The surface we are looking at belongs to a bacterial nucleotidyltransferase domain-containing protein. It brings together helices, strands and loops, with hydrophobic side chains lying among charged ones. Our binder is a nanobody.

The target sequence: MGDDVVIVRKDAAHTLDELARLAAPSLEQAGALRAVAFGSWARGEADGYSDLDLAVVLPTDLPMLERGSLLRNLVESLPVAVDLLVYTPEEFDRGMQRGYGVFEALVREGVTIYQRRSD

The starting nanobody: QLQLVESGGGLVQPGGSLRLSCEASGFTFTTHIHYWYRQAPGKQRELVAFILRRGTPDYADSVKGRFTISRDNAKNTVYLQMNSLRPEDTAIYYCVTGSFSSKHASTYWGKGTPVTVSS

A model of the two together, with the target as the first chain:
Amino acid sequence: MGDDVVIVRKDAAHTLDELARLAAPSLEQAGALRAVAFGSWARGEADGYSDLDLAVVLPTDLPMLERGSLLRNLVESLPVAVDLLVYTPEEFDRGMQRGYGVFEALVREGVTIYQRRSD
Amino acid sequence: QLQLVESGGGLVQPGGSLRLSCEASGFTFTTHIHYWYRQAPGKQRELVAFILRRGTPDYADSVKGRFTISRDNAKNTVYLQMNSLRPEDTAIYYCVTGSFSSKHASTYWGKGTPVTVSS
Repeated sequence: MGDDVVIVRKDAAHTLDELARLAAPSLEQAGALRAVAFGSWARGEADGYSDLDLAVVLPTDLPMLERGSLLRNLVESLPVAVDLLVYTPEEFDRGMQRGYGVFEALVREGVTIYQRRSD
Repeated sequence: QLQLVESGGGLVQPGGSLRLSCEASGFTFTTHIHYWYRQAPGKQRELVAFILRRGTPDYADSVKGRFTISRDNAKNTVYLQMNSLRPEDTAIYYCVTGSFSSKHASTYWGKGTPVTVSS
């Protein structure tokens, strides 16, 4: 390190696969159809300070801001901070087709960590 | 204890511009997603834009290309730059913040700032 600042990096204590396993029961209980990680966890660049960026696809009539209440158990069950966005299936399909904003990241680097099985 | 104070609303002619500000206090600003919602008379509240903690924005289709959301973490402030304003943009604009990435998940609404676009 040849600069004026010493940077101490904290390695991630978990893997994305471990987080997926921890999240699955809460996602299933909430009725989620799919959950997609993006950001540093999806790129394999996460460290011990990184939040999990997570888009969850879930049928609901609630406005977007209120939907996080449907997944409080998920947030509380994970050993990392979660940056949670909840989309309806229609919103998610439209967003993935357009690929703007958050959906640019989801298209580019999204990693599905939960998919509800069809019966 | 958490407070969001919007400012910058007012009366403007079609085609004009306004910049809304939302100053936050009573929480750690950098751990929250910030939203702008609006409510026109007789209509339900609708999402206008949001910005993730790392600054990635997203917008409603009706304002895309005309509105820009940004955040200044040093000032604990979220901005909404509104250009090419139309009469249908007339509404009360609300700053909203929430975090579902912490054990203290919370959602807070400002009191709103009125915007009138009138020919």

Residues are numbered sequentially along each chain, not by an antibody scheme. Every structure and every shift in binding here is a computed prediction, with no measurement to back it up. Each mutant is built on the best design so far, and we begin with a nanobody whose position on the target is uncertain.

## Mutant 1: F100→L/S101→M

We start in CDR3 with F100→L/S101→M, and predicted binding stays about the same. Neither version can be placed reliably, so there are no contacts to interpret. We keep the starting design.

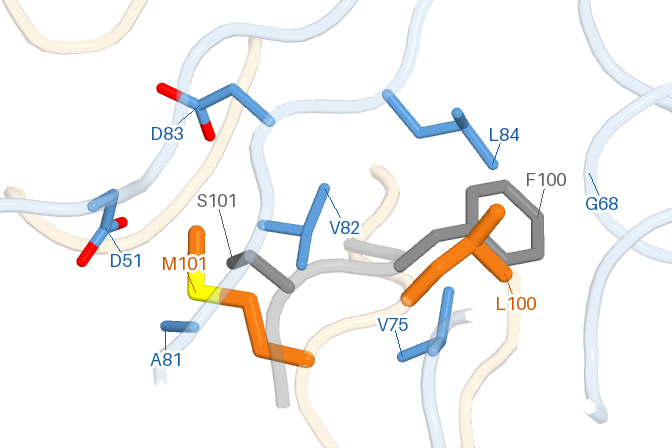
F100→L/S101→M near target V75, V82 and D83, with old side chains in gray, new ones in orange and target residues in blue. Here and below, any dashes link polar atoms that lie close in one sampled model; the description keeps to bonds found in a majority of the models.

## Mutant 2: D58→F/F100→L

D58→F/F100→L is a poorer predicted binder. An acid in CDR2 becomes aromatic while CDR3 loses a ring, but with the pose unsettled we cannot assign the loss to either swap.

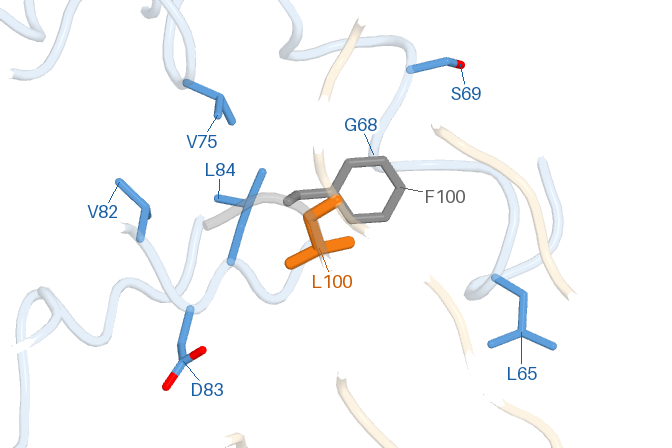
F100→L with target G68, V75 and V82.

## Mutant 3: F50→W/L52→Y/S102→I

F50→W/L52→Y/S102→I brings a predicted loss. These swaps all add bulk, in CDR2 and CDR3, though without a dependable pose we cannot tell whether crowding is responsible.

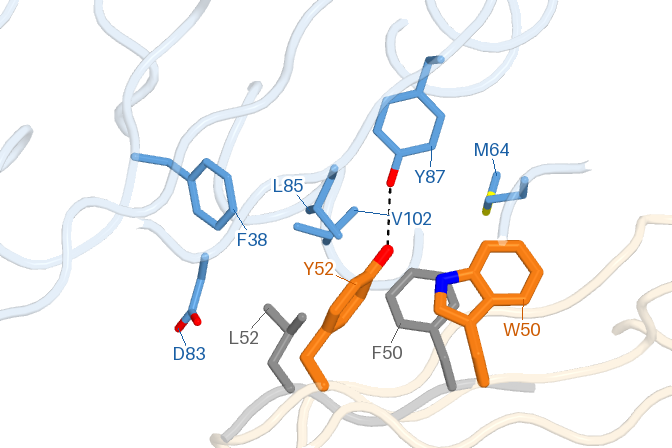
F50→W and L52→Y with target F38, M64, L85 and V102.

## Mutant 4: R54→L

With R54→L in CDR2, predicted binding falls. A positive charge gives way to a hydrophobic side chain, and no trustworthy contacts explain the result.

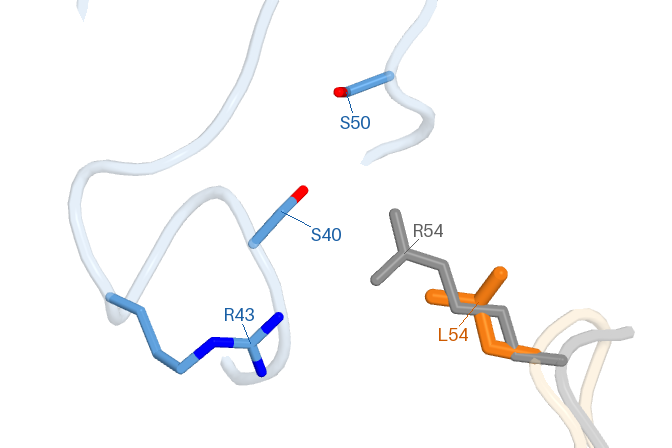
R54→L with target S40, R43 and S50.

## Mutant 5: L52→K

L52→K also makes a poorer predicted binder. This is the opposite exchange, hydrophobic to charged. The position may prefer a nonpolar residue, but the placement remains too uncertain to show why.

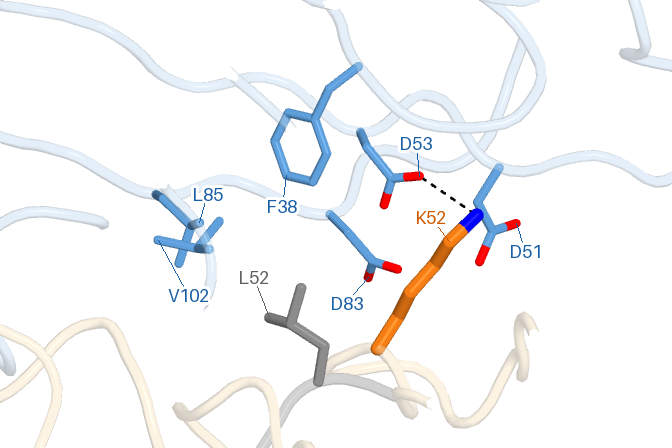
L52→K with target F38, D53, D83 and L85.

## Mutant 6: S102→F/T107→Q

Back in CDR3, S102→F/T107→Q gives a predicted loss. Small hydroxyl-bearing side chains become larger ones, again with no reliable interface to inspect. The starting nanobody is still the best design so far.

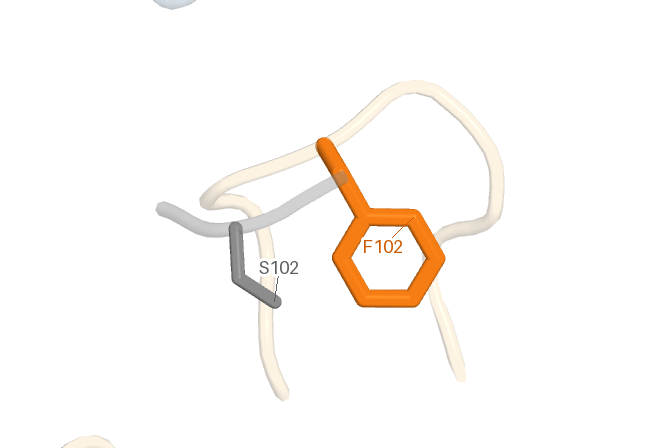
S102→F, with the old binder laid onto the new pose and no target residue near enough to draw.

## Mutant 7: R54→Q/T56→I

R54→Q/T56→I is a better predicted binder, and we now have a credible pose. In CDR2, Q54 hydrogen-bonds to D53 on a target strand, while I56 rests against target G101 and V102. An amide can donate a hydrogen bond to an acid, and isoleucine suits a nonpolar neighbor like valine. Either could contribute, and we carry both forward.

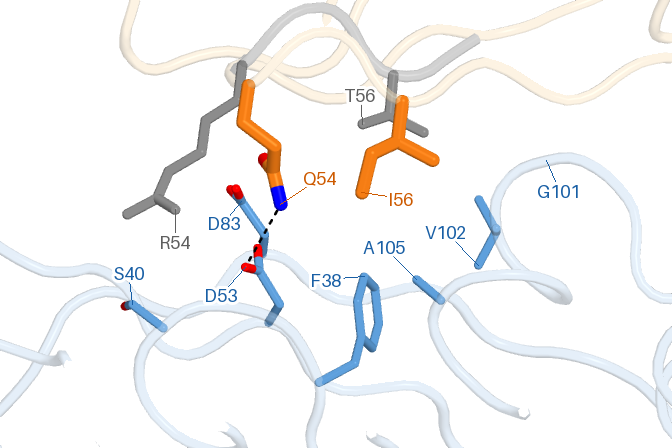
R54→Q/T56→I with target F38, D53, G101 and V102.

## Mutant 8: D58→Q

D58→Q yields a predicted gain. The CDR2 aspartate only grazes target Y87, Y100, V102 and F103. Glutamine hydrogen-bonds to the backbone of target V102 and packs against F103, so a longer, neutral side chain seems to suit this largely nonpolar patch. Elsewhere, binder K103 meets target E76, and binder T107 leaves target L65. We keep Q58.

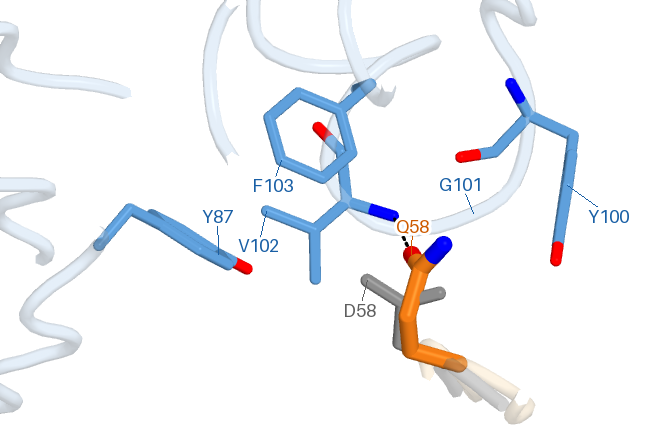
D58→Q with target Y87, Y100, V102 and F103.

## Mutant 9: K103→G

K103→G leaves predicted binding essentially level. The CDR3 lysine lies against target E76, whereas glycine makes a backbone hydrogen bond to target R72. Perhaps one contact offsets the other, or neither matters much. K103 stays.

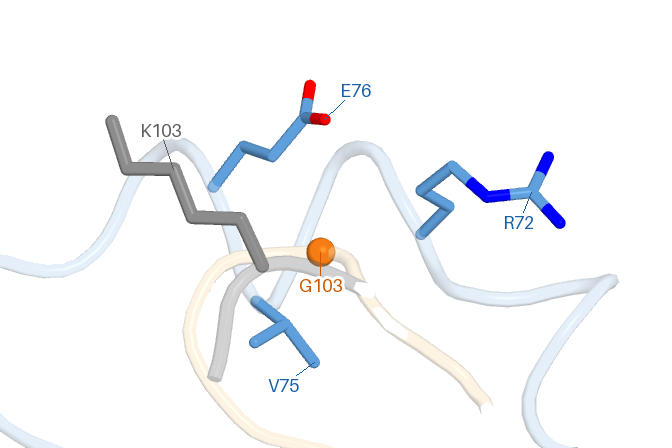
K103→G with target R72, V75 and E76.

## Mutant 10: Y59→V/A105→F

Y59→V/A105→F produces a better predicted binder. Neither old residue has a lasting contact with the target. Now V59 in CDR2 makes a backbone hydrogen bond to target Y100, and F105 in CDR3 covers target G68, S69, R72 and V75. Glycine and serine plausibly leave room on that helical surface for a ring.

Binder D61 also engages target R98 and Y100, and binder T107 returns to target L65. This mutant alone cannot divide the credit, and both swaps go forward.

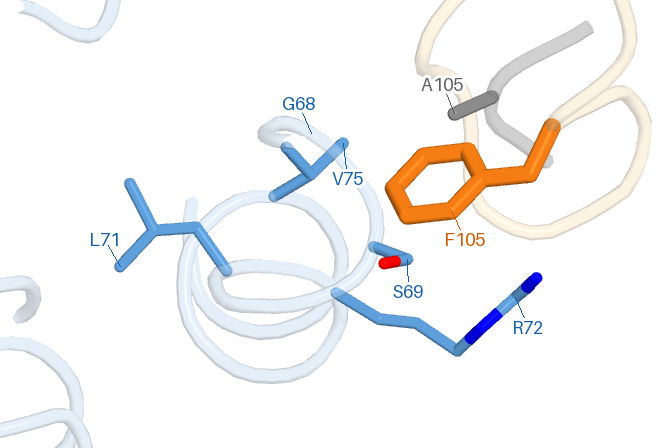
A105→F with target G68, S69, R72 and V75.

## Mutant 11: P57→T/G98→I/T107→I

From P57→T/G98→I/T107→I we get a predicted gain. Binder T57 keeps the backbone-to-backbone hydrogen bond that proline makes with target V102. In CDR3, I98 reaches target L65, where glycine has no steady contact, and I107 touches target E66 as well as L65. Binder F100 settles against target V75, while binder F105 trades target R72 for E66.

Enclosing the target's leucine in branched hydrophobic side chains is a likely explanation, although no swap is isolated. All three join the best design so far.

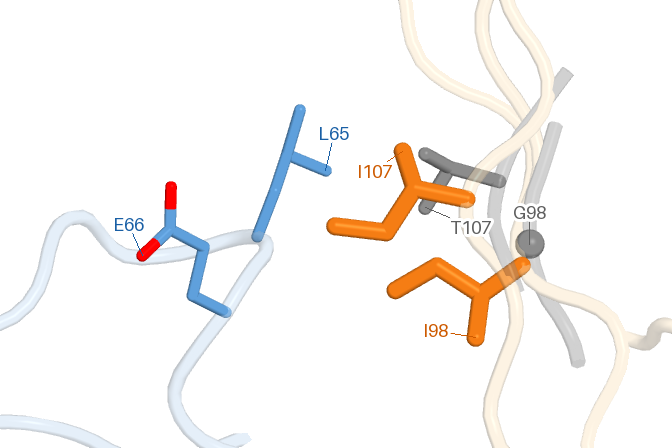
G98→I and T107→I with target L65 and E66.

## Mutant 12: T57→Q/F105→D

T57→Q/F105→D is a poorer predicted binder. Binder Q57 loses the backbone bond to target V102. Binder D105 hydrogen-bonds to the backbone of target S69, but the ring's packing across E66, G68 and S69 is gone, and binder I107 loses target E66. An acid near that glutamate may also be unwelcome. Either swap could be costly, and we keep neither.

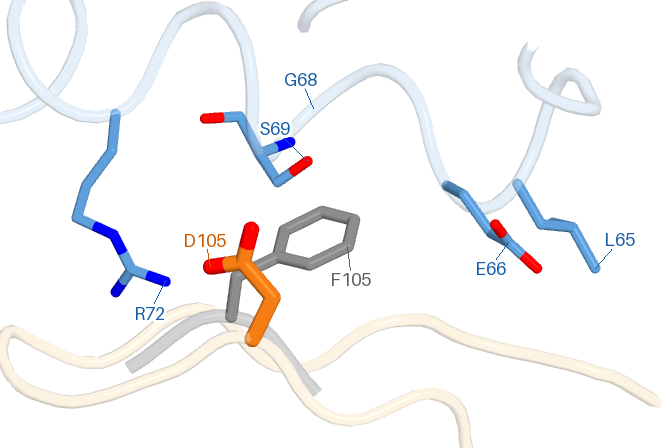
F105→D with target E66, G68 and S69.

## Mutant 13: Q54→R

Q54→R restores the original arginine, with no appreciable change in predicted binding. By now the glutamine only brushes target D53 and D83, and arginine is just as loosely placed by target Y49, S50, D51 and D83. Nearby acids do not guarantee a salt bridge. This hints that I56 matters more in mutant 7, though the background differs. We retain Q54.

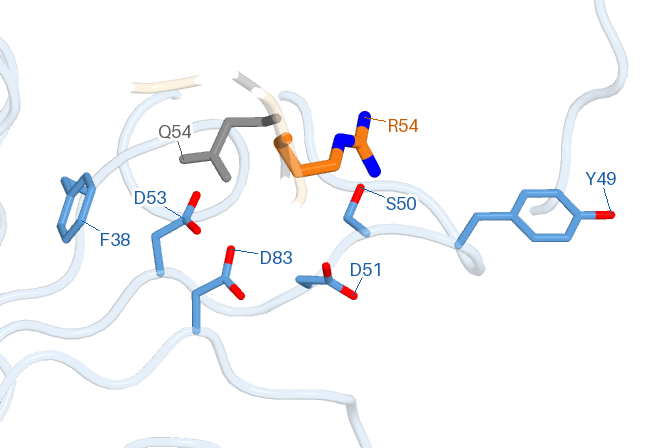
Q54→R with target Y49, S50, D51, D53 and D83.

## Mutant 14: F50→Y/F100→H

For F50→Y/F100→H, predicted binding is about unchanged. Binder Y50 preserves the packing against target M64, L85 and V102 and adds a hydrogen bond to Y87. Binder H100 gives up the phenylalanine's hold on target G68 and V75 and merely skims V82.

Meanwhile, binder Q58 gains packing with target Y100 and F103, and binder F105 shifts from target E66 and S69 to V75. Gains and losses may cancel. Neither swap is adopted.

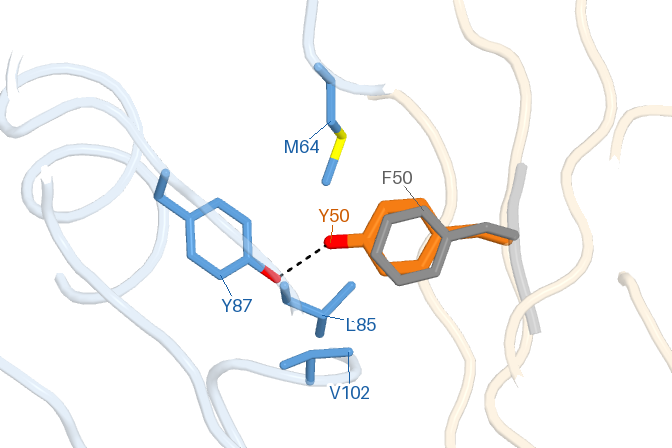
F50→Y with target M64, L85, Y87 and V102.

## Mutant 15: Y35→I/Q54→K

Y35→I/Q54→K causes a large predicted loss. In CDR1, Y35 presses against target L65, which the shorter isoleucine hardly reaches. Binder position 54 just exchanges faint contacts with target D53 and D83 for one with D51. Since arginine is tolerated there, losing the tyrosine is the likelier cause, but it is not tested alone. We discard the pair.

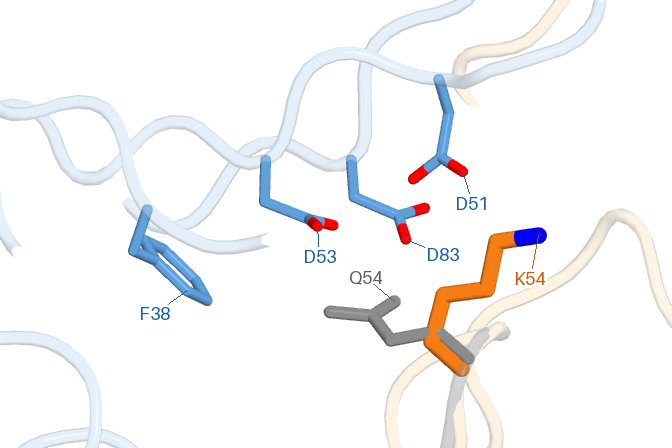
Q54→K with target D51, D53 and D83.

## Mutant 16: Q54→R/V59→Y

Q54→R/V59→Y gives a poorer predicted binder. Binder R54 only grazes target Y49 and S50. Y59 keeps the backbone bond to target Y100, but its neighbors suffer: binder T57 loses its bond to target V102, and binder D61 loses its packing with target R98 and its backbone bond to Y100.

Because Q54→R alone is neutral, the evidence points to position 59. Valine, which we keep, may help align this stretch of backbone with the target.

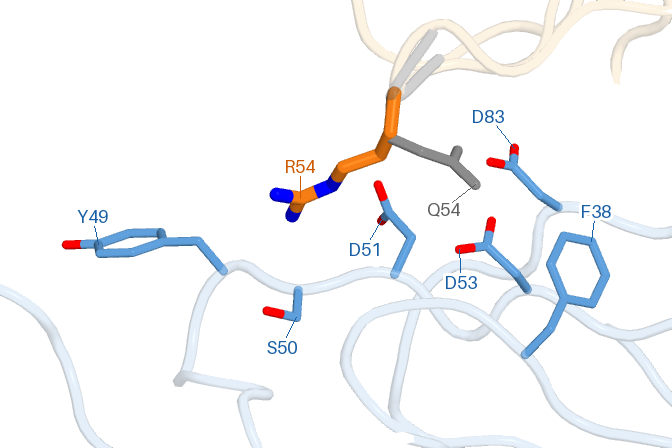
Q54→R with target Y49, S50, D53 and D83.

## Mutant 17: S102→G

S102→G makes little difference to predicted binding. With either residue, this CDR3 position scarcely reaches target E76, so the hydroxyl probably contributes little. The serine remains.

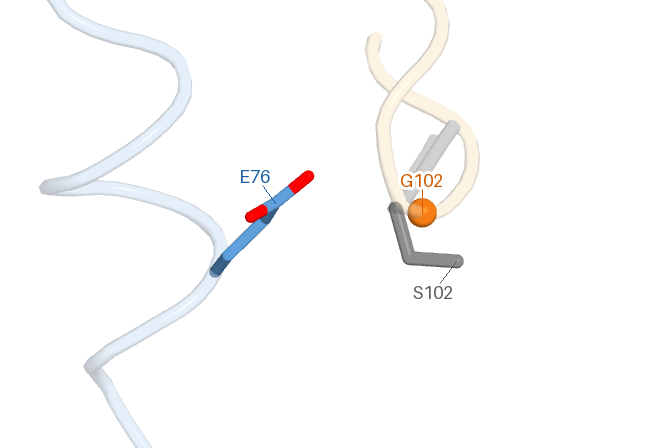
S102→G with target E76.

## Mutant 18: Y35→E/I107→V

Y35→E/I107→V is a far poorer predicted binder. Both old residues pack against target L65, with I107 also meeting E66, and the mutant can no longer be placed reliably. Putting a charge beside that leucine while trimming another of its partners may disrupt the hydrophobic cluster, though we cannot separate the effects. Neither swap is kept.

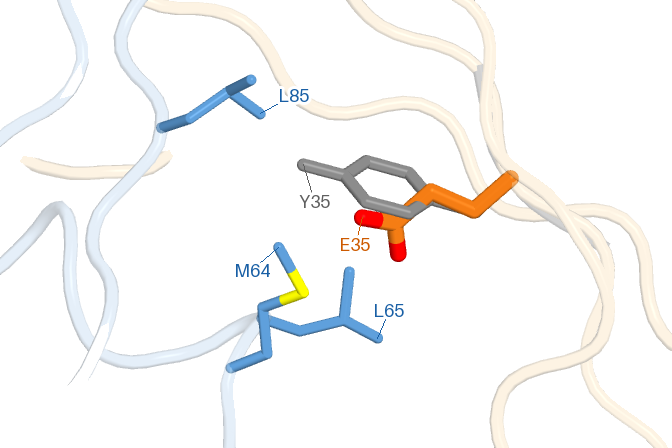
Y35→E with target M64, L65 and L85, the mutant laid onto the earlier design's pose.

## What the predictions favor

The best design overall is mutant 11, which carries R54→Q/T56→I/P57→T/D58→Q/Y59→V/G98→I/A105→F/T107→I. It is a far better predicted binder than the start, with a confidently modelled interface.

Its sequence: QLQLVESGGGLVQPGGSLRLSCEASGFTFTTHIHYWYRQAPGKQRELVAFILRQGITQVADSVKGRFTISRDNAKNTVYLQMNSLRPEDTAIYYCVTISFSSKHFSIYWGKGTPVTVSS

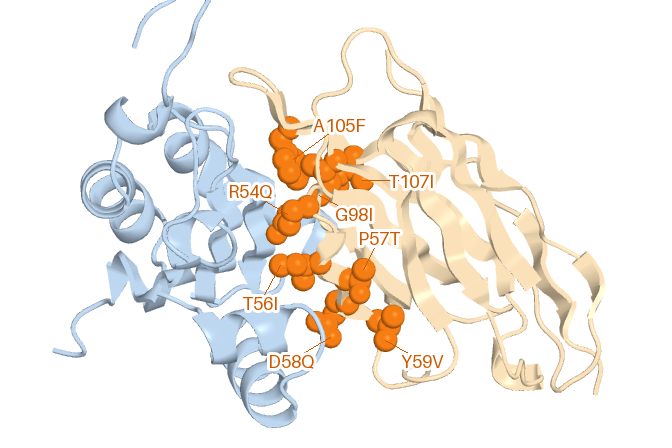
The whole final complex, with the target in pale blue, the binder in pale orange and side chains that differ from the start as orange spheres.

So what does this target want? First, the predictions favor a hydrophobic enclosure for its L65, built from binder Y35, Y37, V96, I98, I107 and W109. Next to that, binder F100 and F105 lay rings over the helical surface around target G68, although position 100 appears open to substitution.

Second, they favor nonpolar cover for target F38, M64, L85 and V102, supplied by binder I33, F50, L52 and I56. Binder R53 adds a salt bridge to target D51.

Third, they favor hydrogen bonds along target Y100 to V102. The binder makes these through its backbone at 57 and 59 and a neutral amide at 58, with valine preferred to tyrosine at 59. Binder D61 extends this stretch with a salt bridge to target R98.

Once the pose is established, the single swaps at binder 54, 102 and 103 change little. What the predictions advise against, often on the evidence of combined swaps, is shrinking the side chains around target L65, disturbing the backbone pairing at binder 57 to 59, and putting charge at binder 35, 52 or 105, where the modelled interface uses aromatic or aliphatic packing.